# Recognition of a PRORP repeat surface by a helical minibinder

The surface covered by this binder lies in the pentacotripeptide-repeat region of a PRORP domain-containing protein from Pentapetalae. It is formed mostly by helices, which present a patch of leucines and aromatic residues alongside polar and charged side chains.

Target sequence: MLEKGPEPNLISYSCLIDGYFKSQNLENAFELYEELLNRKISPNIVCYSILTDGLCKRGLMTEASLAFHCAKDRRLVPDVIAYAILILGYCKVGNVVEGQMWYERMLRDGIVPDDVMKTTIVEPYLKRD

Starting binder, 63 residues: SFAEEVRELMMREFERKLREGGKEAGIRSLERQVRFLRLLAGDDPRAREVIREFEELIERLKQ

Predicted structure:
């Protein structure tokens, strides 16, 4: 059960940012992200995954990849969900080569695909047998 | 490294936009990517280095 404090926190910002992406209001989503940083709240991997997912759904794959790299540079540890967002995003815009490269990067980083990734991404897009 | 990966990513997108829409589209692409990187990275000195390099490139392209 979430408990609201008197000031906005990372969870509150992340929910609002996600809401703005879902309502197709990209500018307000980024204004909230900038406000979060100005308040010195540190984004976590979930927050960056919300940014990455919103960008992928708009086909902005370069921006999504930039966001992923910035998260790693801040020493956040991407999980299988963070990788899946990029891999599927590239596959859906028709860039399966880049999706495969990100899948191989995920494996090199020691992240093992879960059953959902295997059935929704690997088998439909990345297997060529 | 972070800086090399970001440079490659941004240059590849720039080159694609050049092919699709010419010099002006390429410049707009670089300006958008720099603004986005500045927003995401905040005060990170490694990102600031890449931003400076691309701001110089944009200025030269506009001459």
């Amino acid at each position: 059960m979430l408990e609201k404090g008197p000031e906005p926190n990372l969870i509150s910002y992340s929910c609002l940012i996600d809401g703005y992406f879902k309502s197709q209001n990209l500018e307000n989503a980024f204004e909230l992200y900038e406000e979060l940083l100005n308040r010195k709240i540190s984004p976590n991997i979930v927050c960056y995954s919300i940014l990455t997912d919103g960008l992928c759904k708009r086909g902005l794959m370069t921006e999504a990849s930039l966001a992923f790299h910035c998260a790693k540079d801040r020493r956040l540890v991407p999980d299988v969900i963070a990788y899946a967002i990029l891999i599927l995003g590239y596959c859906k815009v028709g860039n399966v080569v880049e999706g495969q490269m990100w899948y191989e990067r995920m494996l090199r980083d020691g992240i093992v695909p879960d059953d959902v990734m295997k059935t929704t991404i690997v088998e439909p897009y990345l297997k060529r047998d | 490294s972070f800086a090399e990966e970001v440079r490659e990513l941004m240059m590849r997108e720039f080159e694609r936009k050049l092919r699709e829409g010419g010099k002006e589209a390429g410049i707009r692409s670089l300006e958008r990517q720099v603004r986005f990187l500045r927003l995401l990275a905040g005060d990170d000195p490694r990102a600031r280095e890449v931003i400076r390099e691309f701001e110089e490139l944009i200025e030269r392209l506009k001459q």

In the starting model, the binder's first helix ran across target Thr62, Ser65, Leu66 and His69. Its second helix covered target Phe30, Tyr33, Leu55 and Glu63, and its third reached target Asp73. All complexes described here were modelled, and the binding outcomes are predictions drawn from them rather than measurements. Each step applied one or more edits to the best design so far and was judged against it.

## Step 1: Leu9Arg

Binder Leu9, on the first helix, rested against target Thr62, Ser65 and Leu66. Replacing it with arginine was predicted to destabilize the complex severely. The variant had no reliable bound position, so the cause can only be inferred: a long, charged side chain probably suited this partly nonpolar site poorly.

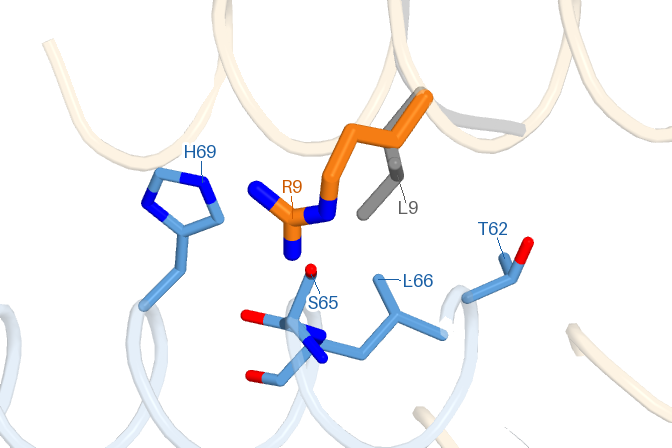
Leu9Arg laid onto the earlier pose, with the old side chain in gray, the new one in orange, and target Thr62, Ser65, Leu66 and His69 in blue. Here and below, any dashes link polar atoms that lie close in one sampled model; a bond that most other predictions lack is treated as absent in the text.

## Step 2: Leu9Gln + Glu13Arg + Arg32Leu

Binder Leu9 changed along with Glu13, which hydrogen-bonded to target Thr62, and Arg32, which formed a salt bridge with target Glu63. The prediction was a large destabilization, and the binder could not be placed with confidence. Disturbing two neighbouring polar contacts may have contributed, but the three effects could not be separated.

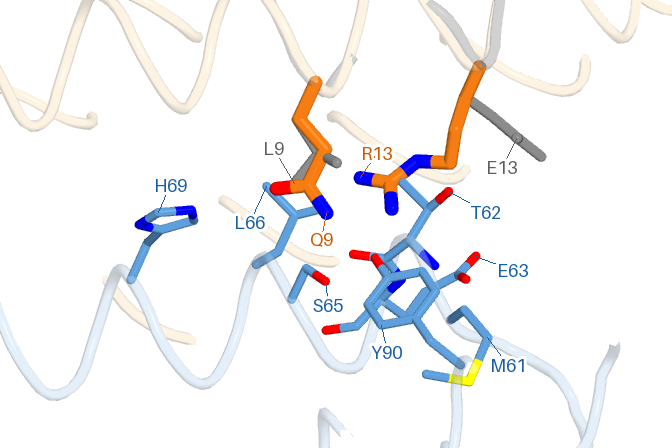
Leu9Gln and Glu13Arg superimposed on the earlier pose, near target Thr62, Glu63, Ser65 and Leu66.

## Step 3: Phe2Tyr + Phe36Tyr + Leu37Ile

Binder Phe2 lay against target His69, Cys70 and Asp73. On the second helix, Phe36 met target Phe30, Leu55, Glu63 and Leu66, while binder Leu37 grazed target Cys70. Together the edits were predicted to destabilize the complex greatly, leaving its geometry uncertain. Burying a tyrosine hydroxyl without a hydrogen-bond partner is costly, which offers one possible explanation.

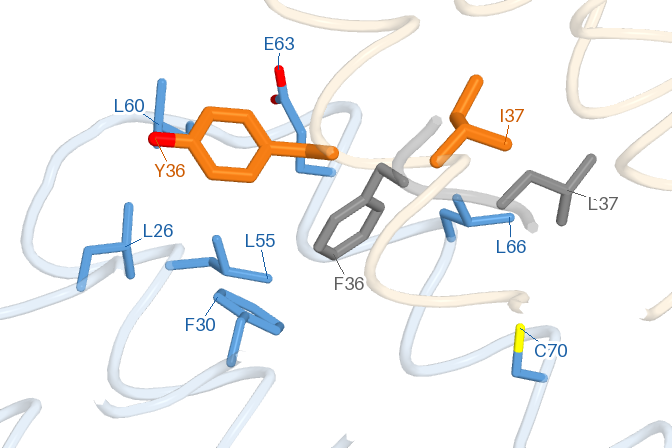
Phe36Tyr and Leu37Ile beside target Phe30, Leu55, Glu63, Leu66 and Cys70.

## Step 4: Gln33Ser

Gln33, on the binder's second helix, touched target Thr62 and hydrogen-bonded to target Glu63. Serine was predicted to stabilize the complex, and the edit was carried forward.

The shorter side chain only brushed target Thr62, Glu63 and Leu66. Elsewhere, binder Arg32 settled against target Leu60 and Glu63, and binder Arg12 against target Met101, although binder Phe36 lost target Leu66. Removing bulk may have let the surrounding residues fit more closely.

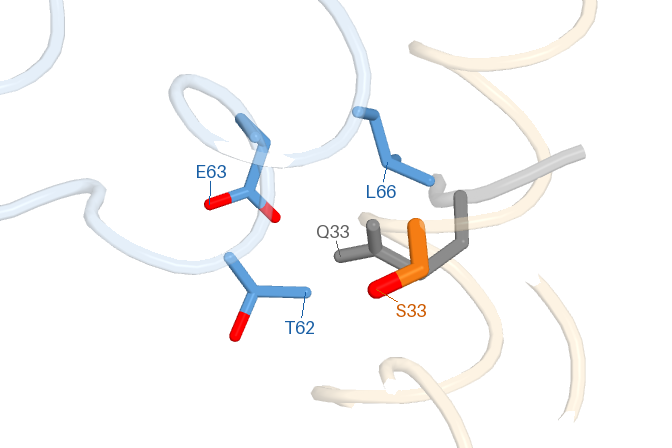
Gln33Ser opposite target Thr62, Glu63 and Leu66.

## Step 5: Val6Phe + Leu9Phe + Glu13Lys

Along the binder's first helix, Val6 touched target Leu66, Glu13 touched target Thr62, and Leu9 touched both. This combination was predicted to destabilize the complex sharply, and no dependable arrangement emerged. Two aromatic rings may have overcrowded the helix face, though the charge reversal could also have mattered.

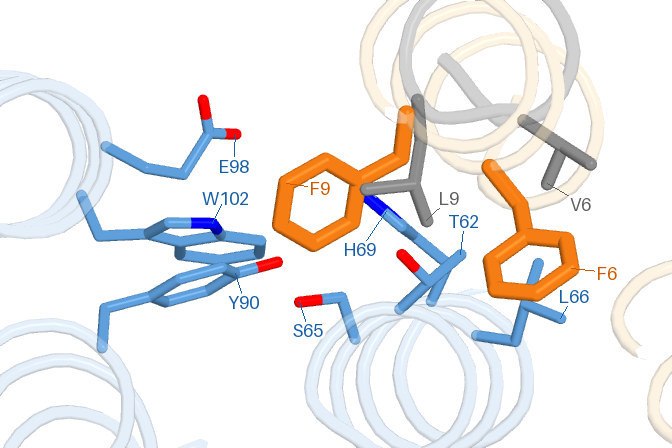
Val6Phe and Leu9Phe laid onto the earlier pose, facing target Thr62, Ser65, Leu66 and His69.

## Step 6: Ser33Val

Binder Ser33, in light contact with target Thr62, Glu63 and Leu66, became valine. Predicted stability was essentially unchanged, and serine stayed. Valine pressed against target Thr62 and binder Phe36 regained target Leu66, but binder Leu9, Met10 and Arg12 gave up some packing. The gains and losses plausibly cancelled.

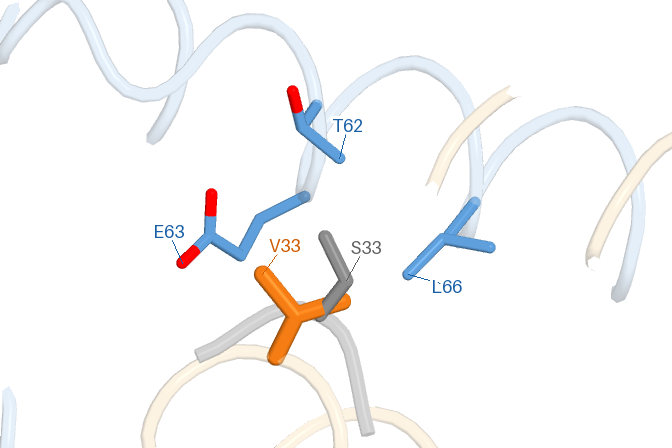
Ser33Val beside target Thr62, Glu63 and Leu66.

## Step 7: Leu40Pro

Binder Leu40, late in the second helix, nestled among target Phe30, Leu66 and Ala67, and its backbone hydrogen-bonded to target Tyr33. Proline was predicted to destabilize the complex strongly. It touched target Tyr33 and Cys70 instead, and the backbone bond moved to target Arg74. Losing leucine's nonpolar reach was the likely cost, perhaps compounded by proline's tendency to distort helices.

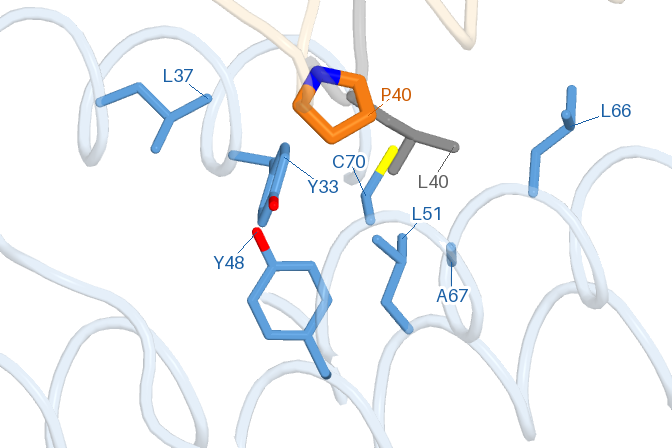
Leu40Pro among target Tyr33, Leu66, Ala67 and Cys70.

## Step 8: Leu9Ile + Leu37Phe + Ala41Lys

Binder Leu9 sat on target Thr62, Ser65 and Leu66. Binder Leu37 only skimmed target Leu66 and Cys70, as binder Ala41 did target Cys70 and Arg74. The edits were predicted neither to stabilize nor to destabilize the complex appreciably, and were not kept.

Ile9 retained leucine's partners and added target His69, while Phe37 made fuller contact with target Leu66 and Cys70. Lys41 formed a salt bridge with target Asp73 but approached the positive target Arg74. That repulsion, and the lost bridge from binder Glu5 to target Arg105, may have offset the added packing.

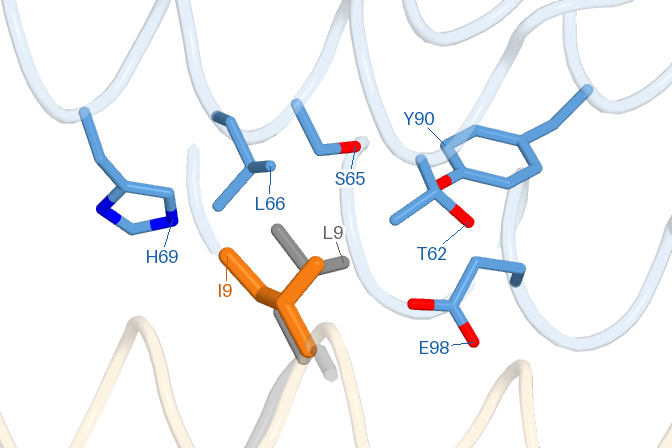
Leu9Ile against target Thr62, Ser65, Leu66 and His69.

## Step 9: Phe2Asp + Glu13Met + Ser33Asn

Binder Phe2 covered target His69, Cys70 and Asp73, while binder Glu13 and Ser33 both lay by target Thr62. A large destabilization was predicted for their replacements, with no trustworthy placement of the binder. Aspartate would remove aromatic packing and bring a negative charge near target Asp73, a plausible liability that was never tested alone.

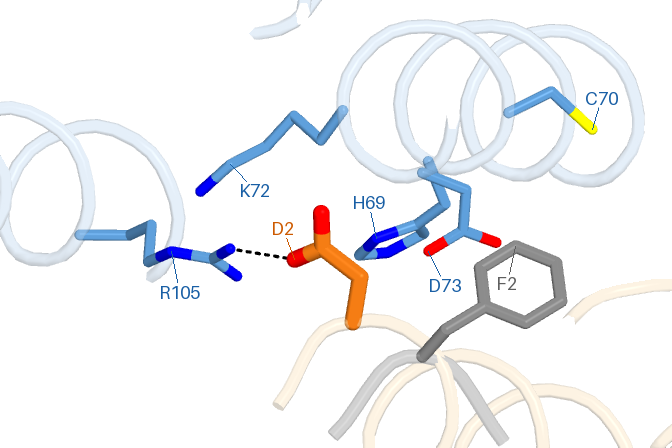
Phe2Asp near target His69, Cys70, Lys72 and Asp73.

## Step 10: Leu37Ile

Binder Leu37 made only glancing contact with target Leu66 and Cys70. Its isomer isoleucine was predicted to destabilize the complex. Ile37 packed against target Leu66 and its neighbours gained contacts, but binder Leu9, Met10 and Arg32 lost target Thr62, Leu66 and Leu60, respectively. Branching closer to the backbone may have shifted the helices, improving local packing at the expense of the wider fit.

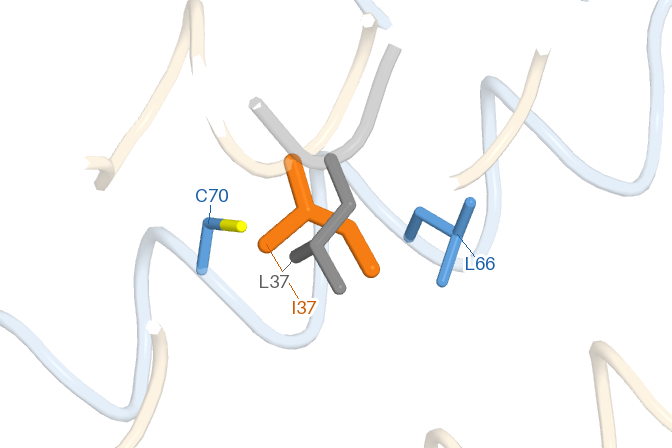
Leu37Ile next to target Leu66 and Cys70.

## Step 11: Leu40Ala

This edit cut binder Leu40, which reached target Phe30, Leu66 and Ala67, back to a methyl group. It was predicted to destabilize the complex severely. The backbone hydrogen bond to target Tyr33 survived, but the side-chain packing vanished, and new polar contacts elsewhere did not compensate. Because alanine suits helices well, the result points to the lost nonpolar bulk as the cause.

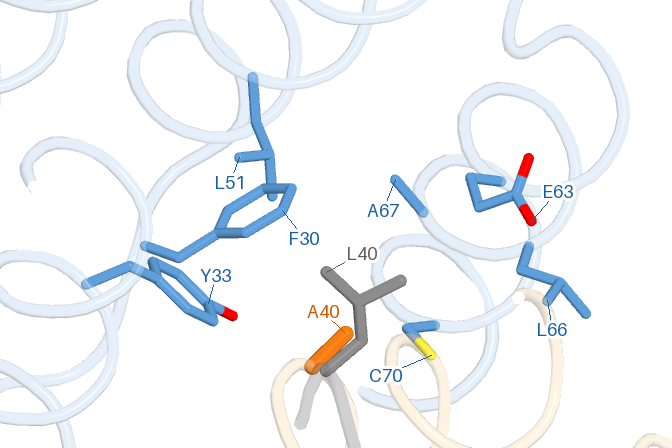
Leu40Ala facing target Phe30, Tyr33, Leu66 and Ala67.

## Step 12: Phe2Tyr + Arg12Met + Arg16His

Binder Phe2 lay on target His69, Cys70 and Asp73. Binder Arg12 paired with target Glu98 and touched target Met101, while binder Arg16 just reached target Asn95. The three edits were predicted to destabilize the complex greatly.

Tyr2 kept only target Asp73, Met12 and His16 made no lasting contact, and binder Leu9 lost target Thr62. The first helix appeared to have loosened at both ends, with no single edit identifiable as the cause.

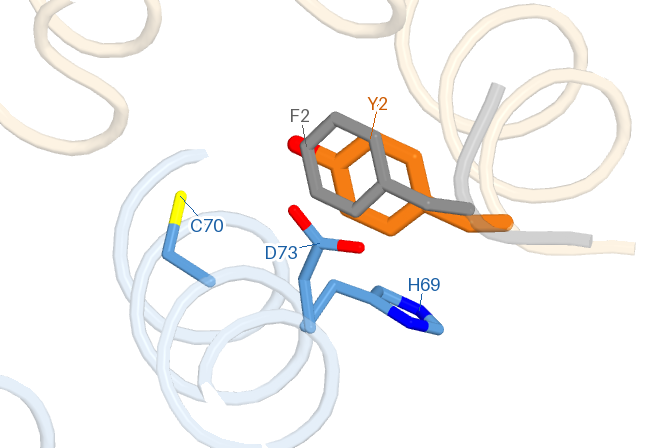
Phe2Tyr beside target His69, Cys70 and Asp73.

## Step 13: Glu5Ser

Binder Glu5 leaned on target His69 and formed a salt bridge with target Arg105. Serine was predicted to destabilize the complex. It still touched the histidine but could not supply the bridge, and some packing elsewhere slipped. The missing charge was the most direct explanation, although step 8 suggested that other gains could make up for this bridge.

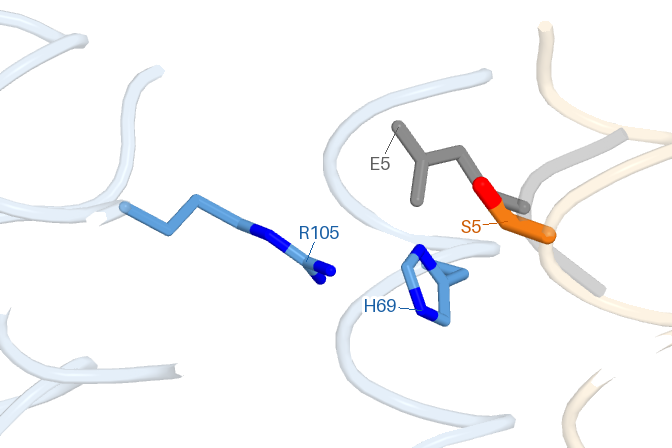
Glu5Ser with target His69 and Arg105.

## Step 14: Glu13Phe + Phe36Ile + Leu40Gln

Binder Glu13 touched target Thr62. Binder Phe36 and Leu40 shared target Phe30 and between them covered target Leu55, Glu63, Leu66 and Ala67. Changing all three was predicted to destabilize the complex heavily, and no convincing bound model resulted. A smaller residue at 36 and a polar one at 40 probably matched the nonpolar patch poorly, while the part played by Phe13 remained unknown.

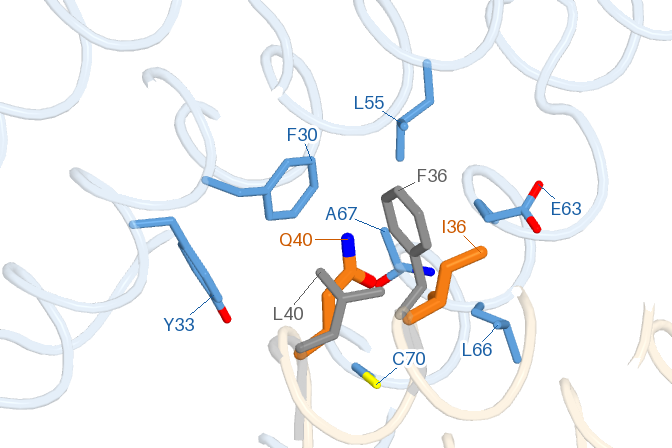
Phe36Ile and Leu40Gln overlaid on the earlier pose, among target Phe30, Tyr33, Leu55, Leu66 and Ala67.

## Step 15: Glu5Trp + Leu9His + Ser33Ile

Binder Glu5 engaged target His69 and Arg105, while binder Leu9 and, more lightly, Ser33 met the area around target Thr62 and Leu66. The computed result was a strongly destabilized complex.

Trp5 spread over target Ser65, Leu66 and His69 without the salt bridge. His9 scarcely reached target Thr62, against which Ile33 now packed. The new contacts apparently could not replace those of glutamate and leucine.

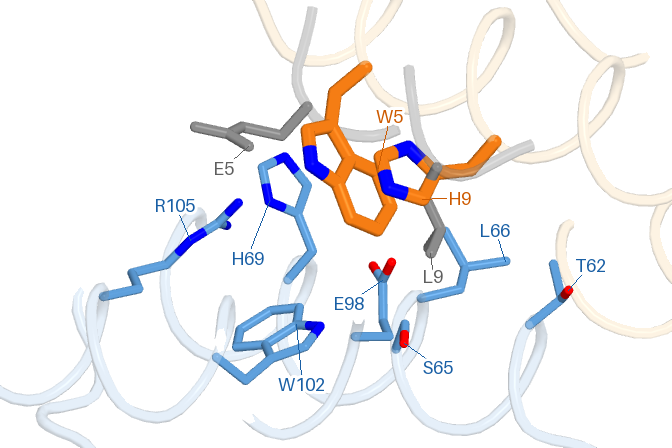
Glu5Trp and Leu9His near target Thr62, Ser65, Leu66, His69 and Arg105.

## Step 16: Leu9Gln + Glu13His + Arg46Glu

Binder Leu9 contacted target Thr62, Ser65 and Leu66, binder Glu13 shared the threonine, and Arg46 on the binder's third helix paired with target Asp73. The edits left predicted stability about the same and were not adopted.

Gln9 touched target Ser65 and hydrogen-bonded to target His69, Tyr90 and Glu98, while His13 bonded to target Thr62. These bonds may have balanced the repulsion between Glu46 and target Asp73. Glutamine at position 9, also present in step 2, could thus be accommodated in some combinations.

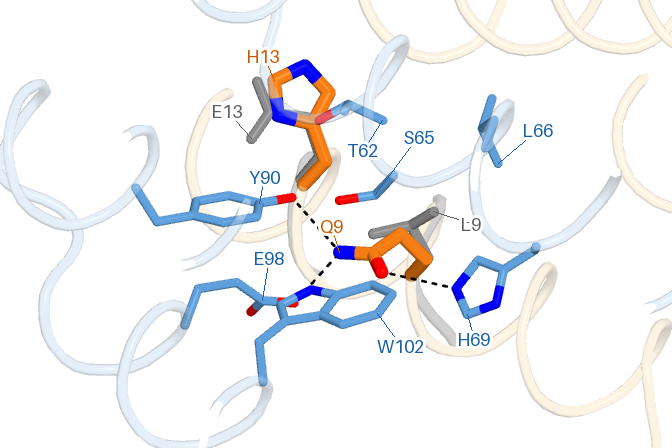
Leu9Gln and Glu13His with target Thr62, Ser65, His69, Tyr90 and Glu98.

## Step 17: Arg32Ala

Binder Arg32 stretched along target Leu60 and Glu63. Shortening it to alanine was predicted to destabilize the complex. Ala32 had no persistent partner, and binder Met10 and Leu40 also lost packing. Arginine probably suited this site because its hydrocarbon stem could cover a leucine while its charge complemented a glutamate.

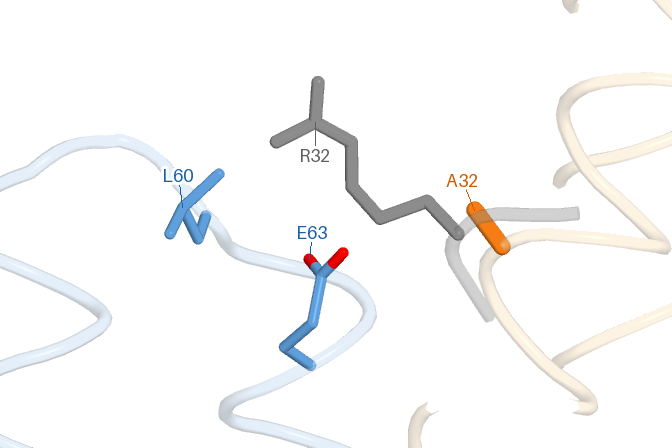
Arg32Ala opposite target Leu60 and Glu63.

## Step 18: Glu4Arg + Glu13Asp + Arg35Lys

Binder Glu13 rested on target Thr62, whereas binder Glu4 and Arg35 had no steady contact with the target. The combination was predicted to stabilize the complex, and all three edits entered the best design so far.

Asp13 kept the packing against target Thr62 and added a hydrogen bond to it, perhaps because a shorter side chain held the carboxylate more steadily. Arg4 and Lys35 still lacked lasting partners, but they could have acted through overall charge or helix stability, so the gain belongs to the set.

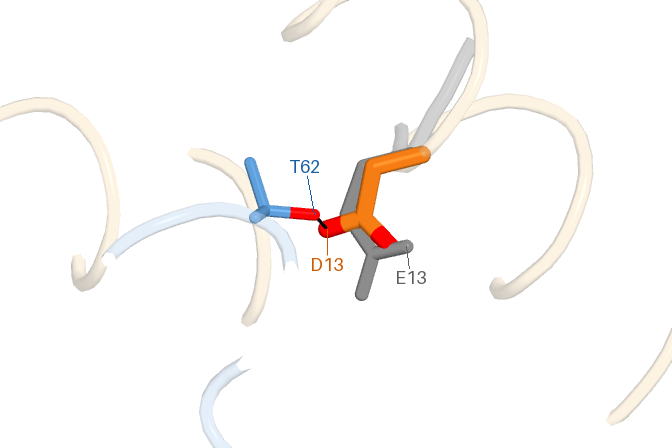
Glu13Asp beside target Thr62.

## Step 19: Leu37Ile

Binder Leu37, still at the fringe of target Leu66 and Cys70, became isoleucine in the updated design. This time the edit was predicted to destabilize the complex severely. Ile37 met target Leu66 and binder Phe36 and Leu40 gained contacts, yet binder Leu9, Met10 and Arg32 lost the same partners as in step 10. The repetition supported the inference that isoleucine here disturbed the seating of both helices.

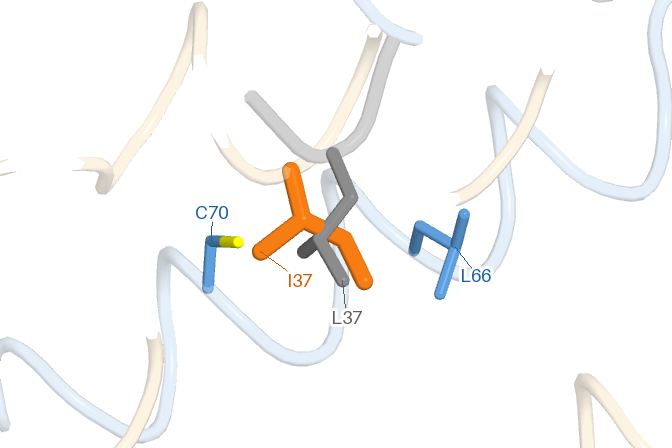
Leu37Ile with target Leu66 and Cys70.

## The resulting design

The best design overall came from step 18 and carried Glu4Arg + Glu13Asp + Gln33Ser + Arg35Lys. Relative to the start, these edits were predicted to stabilize the complex greatly, and the interface was modelled with confidence.

Final binder: SFAREVRELMMRDFERKLREGGKEAGIRSLERSVKFLRLLAGDDPRAREVIREFEELIERLKQ

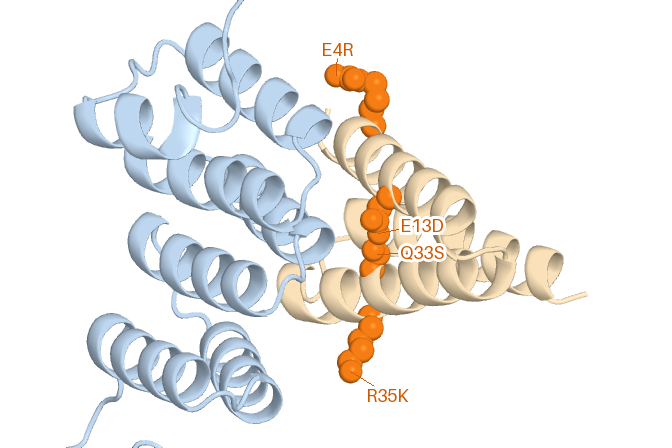
The whole final complex, with the target in pale blue, the binder in pale orange and the side chains that differ from the start as orange spheres.

## What this target wants from a binder

The predictions favored large nonpolar side chains on the binder's second helix: phenylalanine at 36 against target Leu26, Phe30 and Leu55, and leucine at 40 against target Phe30, Leu66 and Ala67. Position 40 had the clearest support from single edits. On the first helix, they favored keeping Phe2, Val6 and Leu9 along the stretch from target Thr62 to Asp73, although isoleucine or a hydrogen-bonded glutamine at 9 was tolerated in combination.

Around this core, the models favored complementary charges, with binder Glu5 facing target Arg105, binder Arg32 facing target Glu63 and, less certainly, binder Arg12 facing target Glu98. Near target Thr62 and Glu63, the best design used short hydrogen-bonding residues, aspartate at 13 and serine at 33, and valine at 33 scored no real gain or loss in predicted stability.

The predictions argued against arginine at binder position 9, isoleucine at 37, alanine or proline at 40, and trimming away the charged side chains at 5 and 32. They also favored judging each edit across the whole interface, since added contact at one position often came with losses at others.